Designing a nanobody against a PaaI family thioesterase

This site on the PaaI family thioesterase from Rhizobium sp. TH135 mixes nonpolar leucines, prolines and alanines with polar and charged residues, many of them in loops. A binder has to fit an uneven surface while paying the cost of displacing water from any polar groups it covers. All structures and binding outcomes here are computed predictions, untested by experiment.

Target sequence: MADLLPFELQPPILGQITLTASPTDDFHNLVGTVHGGWIMTMLDTAMALAAQTTLAAGEACMSHETSAKFVKPVRSNAGPVTITGRVISRGRSLITLDGQVQDQNGKLLAHGTSTCVVMAV

Starting nanobody (VHH): QVQLVESGGGLVQAGGSLRLSCAASGIVDRISAMGWYRQAPGKERELVAGIFAVVPLTYYADSVKGRFTISRDNAKNTVYLQMNSLKPEDTAVYYCAAERYDDEITTYWGQGTQVTVSS

In silico complex, binder last:
Amino acid sequence: MADLLPFELQPPILGQITLTASPTDDFHNLVGTVHGGWIMTMLDTAMALAAQTTLAAGEACMSHETSAKFVKPVRSNAGPVTITGRVISRGRSLITLDGQVQDQNGKLLAHGTSTCVVMAV
Amino acid sequence: QVQLVESGGGLVQAGGSLRLSCAASGIVDRISAMGWYRQAPGKERELVAGIFAVVPLTYYADSVKGRFTISRDNAKNTVYLQMNSLKPEDTAVYYCAAERYDDEITTYWGQGTQVTVSS
């Protein structure tokens, strides 16, 4: 499973996921910065996983809305970034989340929000 | 309103194996995660391994990675910790924990089971 998304999971907390990932040369533009698509994928992954940590057996969730703001360029050779997804509120049928991408010094590179709908399966 | 009963601890020689079990009862269909913590004398309780009810993720502390395996049996509401290649530094009281998230995190603890690894 982790082989399909090249990230390393830090110790999970209920409602919070922290990933460490390094962008590769395959995901940058001509000026050496990482495409927003990679950043969005990492944010969405961290937030979706965080939502899933709050689910009990027989529940699933589907992302309803995901958005991101890009604060600073992410350079493909600058080292690993930390992506955090956090549940803000977990209601019976709706989960709201935020997420952030930080460099290895803790500077904010991007952040986002997501909403997930809980359904029985 | 979740009760946790641990079993499987004991005395074992270094290099040996033990399997801990933790059976959950009560409001078990609300549990989002279960795991094992340990506390050695004079040390703080540390998270050893964790497993979630839905997301297919597991956690292992670096000191046990590759030697310990956490698993669950949803039909029995039971989580297991298979401990292989045991070392004297694994000696501790092992506590089962179960967590749920309903706007707030609630953690339920077992009474603990002693694991002693002799050299």
């Amino acid at each position: 499973m982790a082989d399909l998304l090249p990230f390393e999971l830090q110790p999970p907390i209920l409602g919070q996921i922290t990933l460490t990932a390094s962008p590769t040369d395959d995901f940058h533009n001509l000026v050496g910065t990482v495409h927003g698509g990679w950043i969005m994928t990492m944010l969405d992954t961290a937030m979706a996983l965080a939502a899933q940590t709050t689910l009990a057996a027989g529940e699933a969730c589907m992302s309803h809305e995901t958005s991101a703001k890009f604060v600073k360029p992410v350079r493909s050779n600058a080292g690993p970034v930390t992506i955090t997804g956090r549940v803000i509120s977990r209601g019976r049928s709706l989960i709201t989340l935020d997420g952030q991408v930080q460099d290895q010094n803790g500077k904010l590179l991007a952040h986002g929000t997501s909403t997930c709908v809980v359904m029985a399966v | 309103q979740v009760q946790l009963v641990e079993s499987g601890g004991g005395l074992v020689q270094a290099g040996g194996s033990l399997r801990l079990s933790c059976a959950a009862s009560g409001i078990v269909d609300r549990i989002s995660a279960m795991g094992w913590y340990r506390q050695a004398p004079g040390k703080e309780r540390e998270l050893v391994a964790g497993i979630f009810a839905v997301v297919p993720l597991t956690y292992y502390a670096d000191s046990v990675k590759g030697r310990f395996t956490i698993s669950r049996d949803n039909a029995k509401n039971t989580v297991y910790l298979q401990m292989n290649s045991l070392k004297p530094e694994d000696t501790a009281v092992y506590y089962c924990a179960a967590e749920r998230y309903d706007d707030e995190i609630t953690t339920y603890w077992g009474q603990g089971t002693q694991v002693t690894v002799s050299s």

Residues are numbered sequentially along each chain, not by an antibody scheme. In the starting model, the binder's CDR1 meets target Thr54, CDR2 spans target residues around Pro12 and from Leu49 to Ala56, and CDR3 reaches target Leu14, Thr54 and Arg90.

In step 1, p.Ser32Lys in CDR1 and p.Arg100Val in CDR3 together give a predicted affinity that is severely compromised. Beforehand, binder Ser32 rests against target Thr54, while binder Arg100 has no stable contact. The variant cannot be placed reliably on the target. A long, charged lysine may not fit where serine sits, but the two effects cannot be separated.

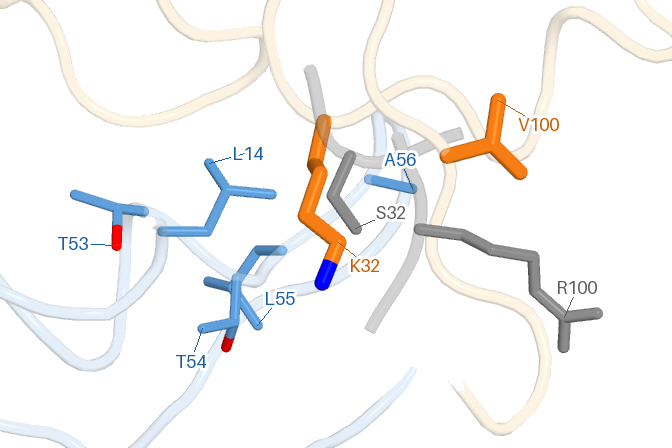
The p.Ser32Lys and p.Arg100Val substitutions, with old side chains in gray, new ones in orange, and target Leu14 and Thr53 to Ala56 in blue. Throughout, dashed lines are the polar contacts of just the one model drawn; a bond that most other predictions lack is treated as absent in the text.

Step 2 sets p.Tyr59Pro, in CDR2, against the best design so far, still the starting one: they are predicted to bind about equally. The tyrosine lies against target Pro11 and Pro12, whereas proline makes no lasting contact. The aromatic ring therefore seems to add little here. The substitution is not kept.

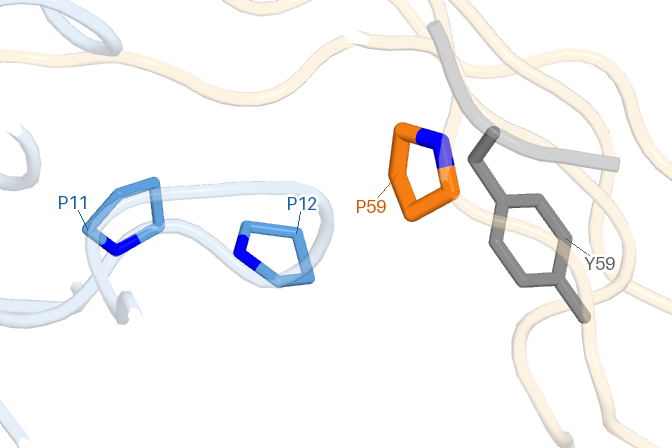
The p.Tyr59Pro substitution with target Pro11 and Pro12.

Step 3 makes a change in CDR3, p.Ile105Asp, and predicted binding is essentially unchanged. Isoleucine touches target Leu14 and aspartate does not, but binder Phe52 picks up a contact with that leucine, which may offset the loss. The starting design stays.

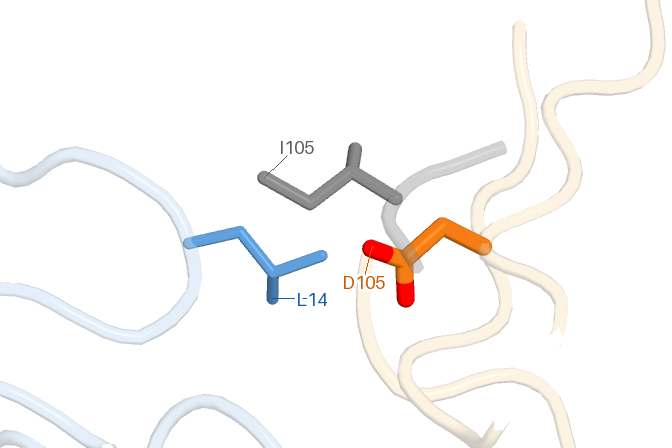
The p.Ile105Asp substitution with target Leu14.

Introduced into CDR3 in step 4, p.Tyr101Leu roughly conserves the modelled affinity. Tyrosine meets target Thr54 and Arg90, while leucine keeps only Arg90. A sizeable nonpolar side chain appears to be an adequate stand-in for the ring, though with no gain it is not carried forward.

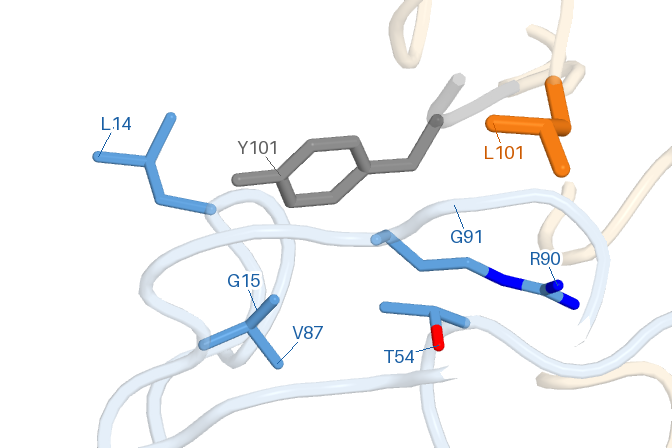
The p.Tyr101Leu substitution with target residues including Leu14, Thr54, Val87 and Arg90.

Step 5 compares p.Ser32Asp in CDR1 plus p.Ala53Leu in CDR2 with the best design so far: the variant is predicted to bind far more weakly. Binder Ser32 and Ala53 originally sit against target Thr54 and Ala56, respectively, and after the change no dependable binding geometry emerges. Burying a charge or crowding the target loop could be responsible. As in step 1, a charged residue at binder position 32 is suspect, but it is not tested alone. Both substitutions are dropped.

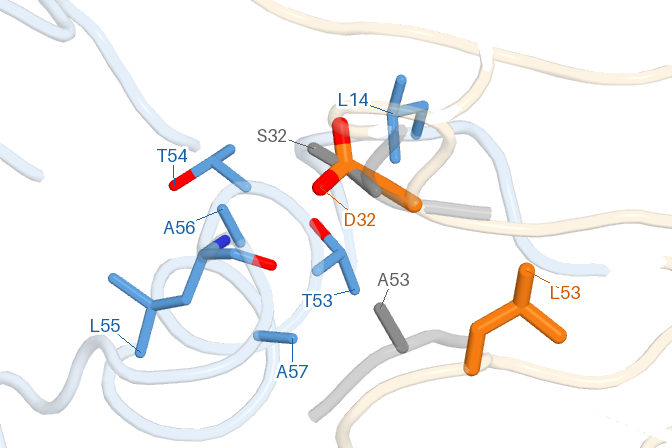
The p.Ser32Asp and p.Ala53Leu substitutions with target Leu14 and Thr53 to Ala57.

In step 6 the change is p.Phe52Val in CDR2, and the outcome is a decline in predicted binding. Phenylalanine bridges target Pro12, in a loop, and target Thr53, in a helix. Valine reaches only the threonine, and binder Val55 loses its own contact with that residue. Being nonpolar is apparently not enough without the reach of the ring, and phenylalanine stays.

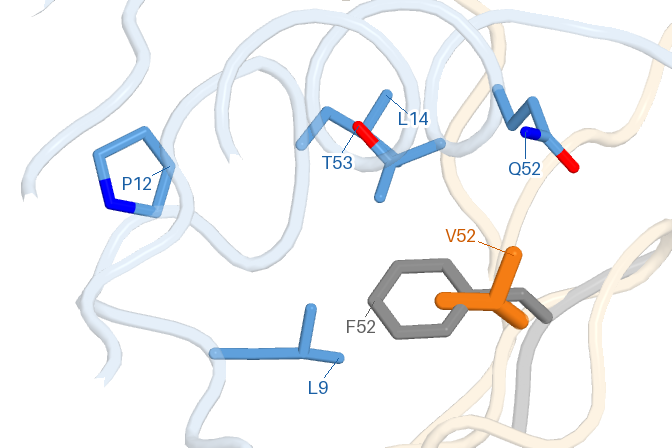
The p.Phe52Val substitution with target Leu9, Pro12, Leu14, Gln52 and Thr53.

Introduced into CDR1 in step 7, p.Ser32Ala improves the predicted affinity. Alanine keeps serine's contact with target Thr54 and adds target Leu14. Binder Phe52 also gains that leucine, although binder Tyr59 lets go of target Pro12. Removing a hydroxyl while staying small plausibly suits this partly nonpolar spot. The variant becomes the best design so far.

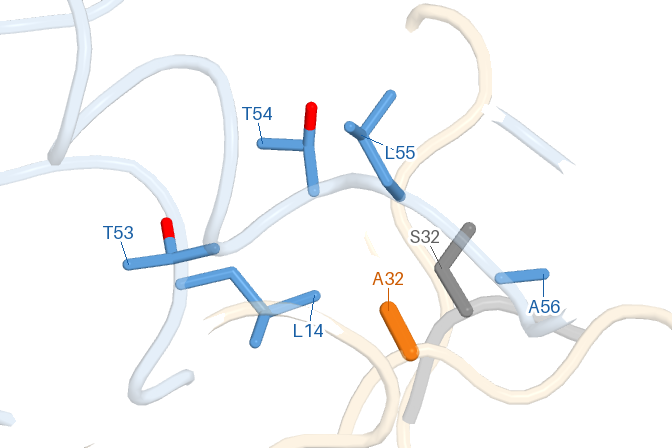
The p.Ser32Ala substitution with target Leu14 and Thr53 to Ala56.

Step 8 sets p.Ala33Arg, next door in CDR1, against that new design: the variant is predicted to bind tighter. Alanine sits against target Ile13, whereas arginine only grazes target Pro12, Ile13 and Leu14. These contacts do not explain the gain. The substitution is carried forward with p.Ser32Ala.

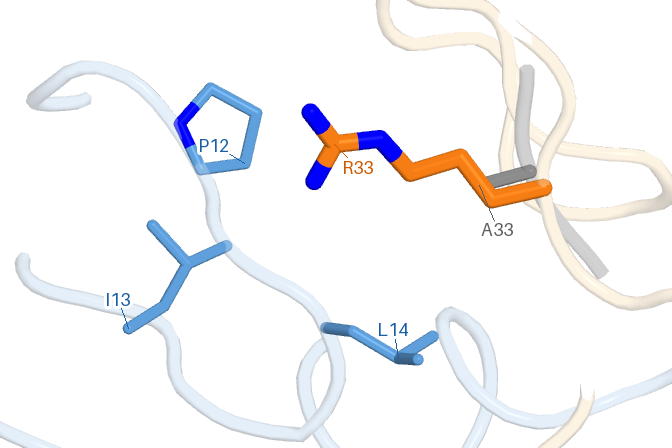
The p.Ala33Arg substitution with target Pro12, Ile13 and Leu14.

Step 9 makes the p.Phe52Val change in this updated binder, and the outcome is a large decline in computed binding. The ring now covers target Pro12, Leu14 and Thr53, of which valine retains only the last. Binder Val55 again loses target Thr53, and binder Tyr101 and Asp103 lose backbone hydrogen bonds that the best design so far makes with target Arg90. Losses this widespread suggest that the ring helps seat CDR3 as well as its own loop. Phenylalanine is retained.

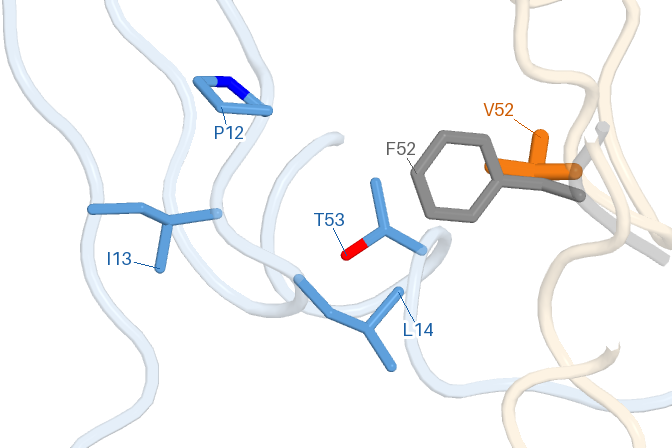
The p.Phe52Val substitution with target Pro12, Ile13, Leu14 and Thr53.

In step 10, p.Tyr101Met in CDR3 gives a predicted affinity that is about conserved. Tyrosine at this stage contacts target Leu14, Gly15, Thr54, Val87 and Arg90, with a backbone hydrogen bond to the arginine. Methionine keeps target Leu14, Thr54 and Val87. A salt bridge from binder Arg30 to target Glu59 also disappears, as does the backbone bond from binder Asp103 to target Arg90. The surviving nonpolar packing may matter more than those polar links. Tyrosine stays.

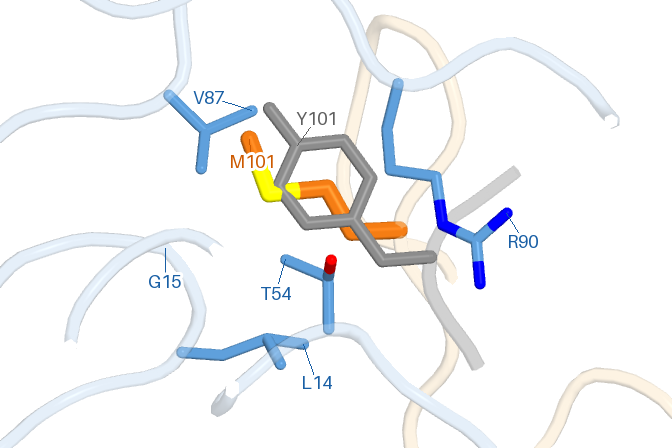
The p.Tyr101Met substitution with target Leu14, Gly15, Thr54, Val87 and Arg90.

Step 11 compares the CDR2 pair p.Ala53Thr and p.Tyr59Val with the best design so far: the variant is expected to bind tighter. Threonine extends alanine's contact with target Ala56 to target Ala57. Valine meets both target Pro11 and Pro12, where tyrosine meets only Pro11, and binder Glu99 gains a contact with target Leu14. The compact, branched side chains may fit these loops more closely, though neither can be credited alone. Both are carried forward.

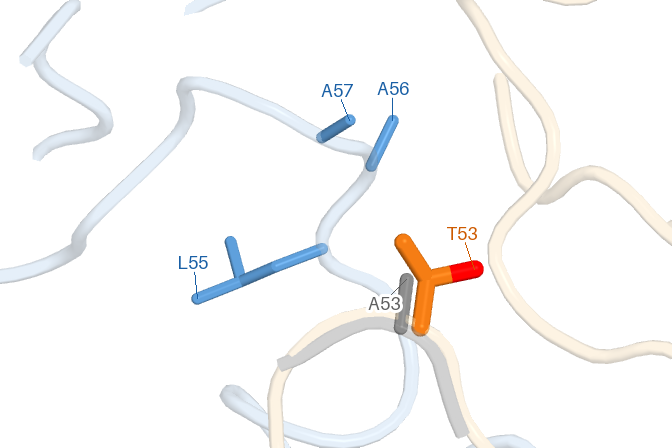
The p.Ala53Thr substitution with target Leu55, Ala56 and Ala57.

Step 12 changes CDR2 with p.Thr53Ile and p.Leu57Thr, and predicted binding declines. Isoleucine touches the same target alanines, Ala56 and Ala57, as the threonine it replaces. At binder position 57, threonine keeps target Pro12 but loses target Leu9. Binder Arg30 loses its salt bridge to target Glu59, and binder Asp103 trades its backbone-to-backbone bond with target Arg90 for another hydrogen bond to that residue's backbone. Losing the leucine-to-leucine contact is a plausible cause, but the isoleucine may contribute. Neither substitution is kept.

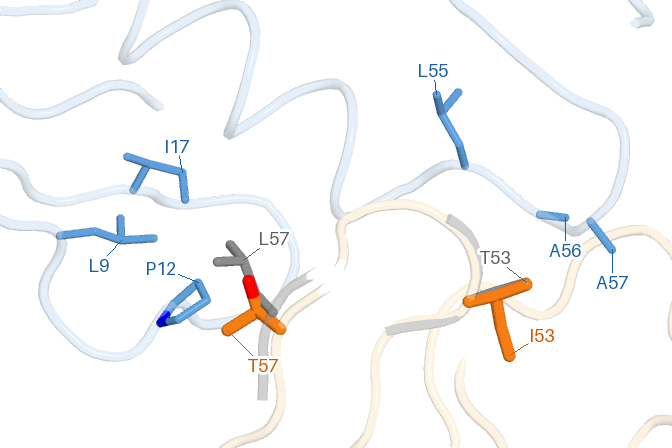
The p.Thr53Ile and p.Leu57Thr substitutions with target residues including Leu9, Pro12, Ala56 and Ala57.

Introduced into CDR2 in step 13, p.Val55Ile leaves the modelled affinity about where it is. Valine lies on target Gln52 and Thr53, and isoleucine also reaches target Leu49 in the same helical stretch. There seems to be room for the extra carbon but little benefit from it, so valine stays.

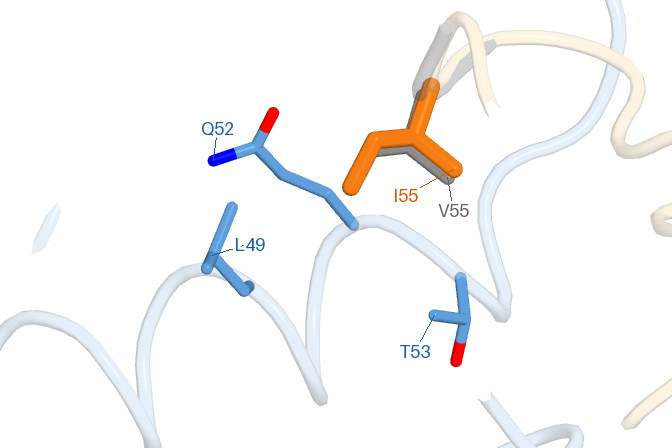
The p.Val55Ile substitution with target Leu49, Gln52 and Thr53.

Step 14 sets p.Thr58Leu, also in CDR2, against the best design so far: the two are predicted to bind much the same. Either residue only brushes target Pro12, so the larger nonpolar side chain probably has little to cover. The substitution is not adopted.

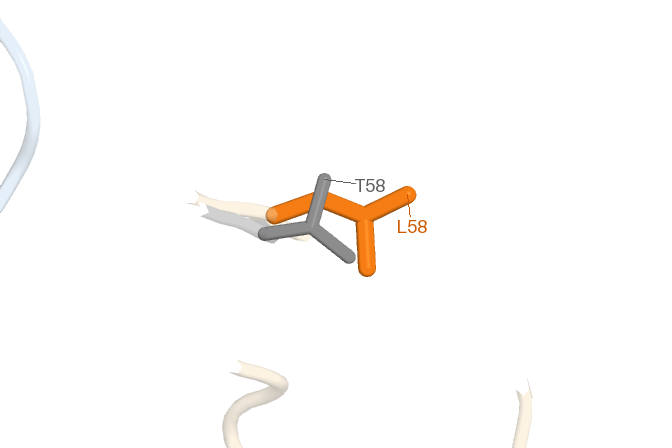
The p.Thr58Leu substitution, with no target residue close enough to be drawn.

Step 15 brings p.Ala32Ser in CDR1 and p.Val59Ala in CDR2, with no appreciable change in predicted binding. Binder position 32 still meets target Thr54, and position 59 still meets target Pro11 and Pro12. Alanine's advantage over serine in step 7 is not evident here, so it may depend on the surrounding sequence or be masked by the second substitution. The pair is not kept.

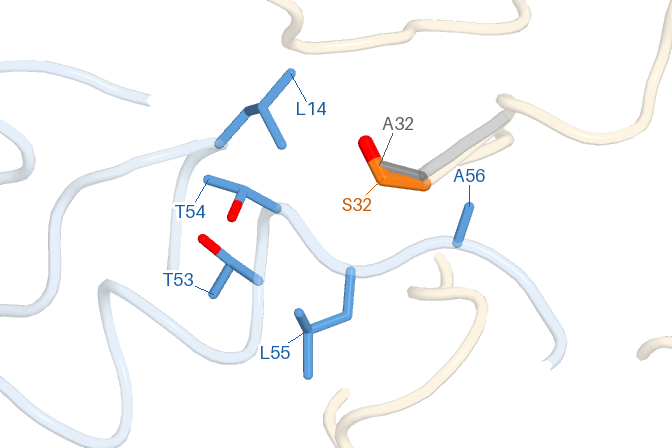
The p.Ala32Ser substitution with target Leu14 and Thr53 to Ala56.

Introduced into CDR1 in step 16, p.Ile31Glu roughly conserves the predicted affinity. Isoleucine skims target Leu55, Ala56 and Ala57, glutamate skims the first two, and binder Glu99 loses its contact with target Leu14. A charge may be tolerated because it can stay hydrated at the edge of the interface. Isoleucine is retained.

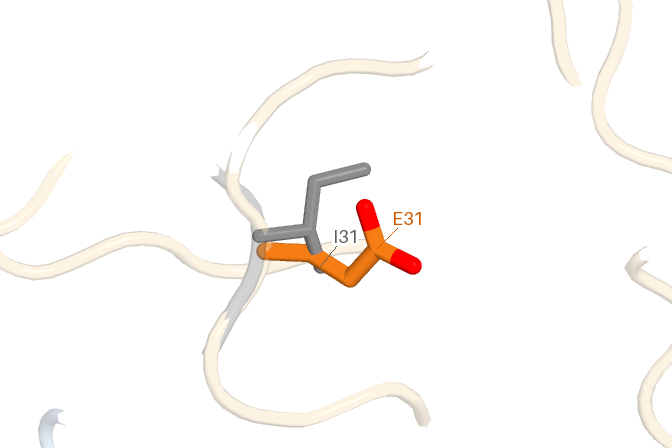
The p.Ile31Glu substitution, with no target residue near enough to be shown.

The best design overall is the one from step 11, carrying p.Ser32Ala, p.Ala33Arg, p.Ala53Thr and p.Tyr59Val. It is predicted to bind far better than the starting nanobody, and its interface is modelled with confidence.

Final sequence: QVQLVESGGGLVQAGGSLRLSCAASGIVDRIARMGWYRQAPGKERELVAGIFTVVPLTVYADSVKGRFTISRDNAKNTVYLQMNSLKPEDTAVYYCAAERYDDEITTYWGQGTQVTVSS

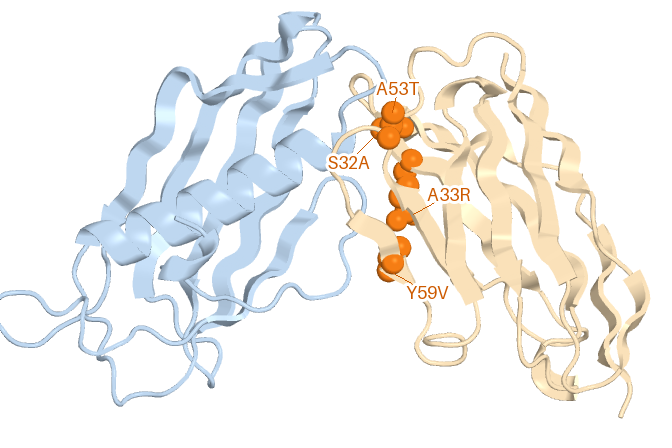
The whole final complex, with the target in pale blue, the binder in pale orange and the side chains that differ from the start as orange spheres.

The predictions favor a largely nonpolar interface built around binder Phe52, whose ring spans target Pro12, Ile13, Leu14 and Thr53. Beside target Thr54 they favor a small, uncharged residue at binder position 32, with alanine ahead of serine in the only isolated comparison. Arginine is preferred to alanine at binder position 33, for reasons the contacts leave open. Binder Thr53 and Val59 are favored as a pair, facing the target's adjacent alanines and adjacent prolines, respectively, and binder Leu57 appears worth keeping for its reach to target Leu9.

Elsewhere the models allow more freedom. Binder position 101 accepts tyrosine, leucine or methionine, all bulky and largely nonpolar, and position 55 accepts valine or isoleucine. Binder positions 31 and 105 tolerate an acidic residue, and position 58 a leucine. The polar links from binder Arg30 to target Glu59 and from binder Asp103 to target Arg90 are present in the final model but can be lost without a clear predicted cost. The predictions argue most directly against shrinking binder Phe52 to valine. On the less certain evidence of paired substitutions, they also discourage a charge at binder position 32, a bulky aliphatic residue at 53 and a short polar one at 57.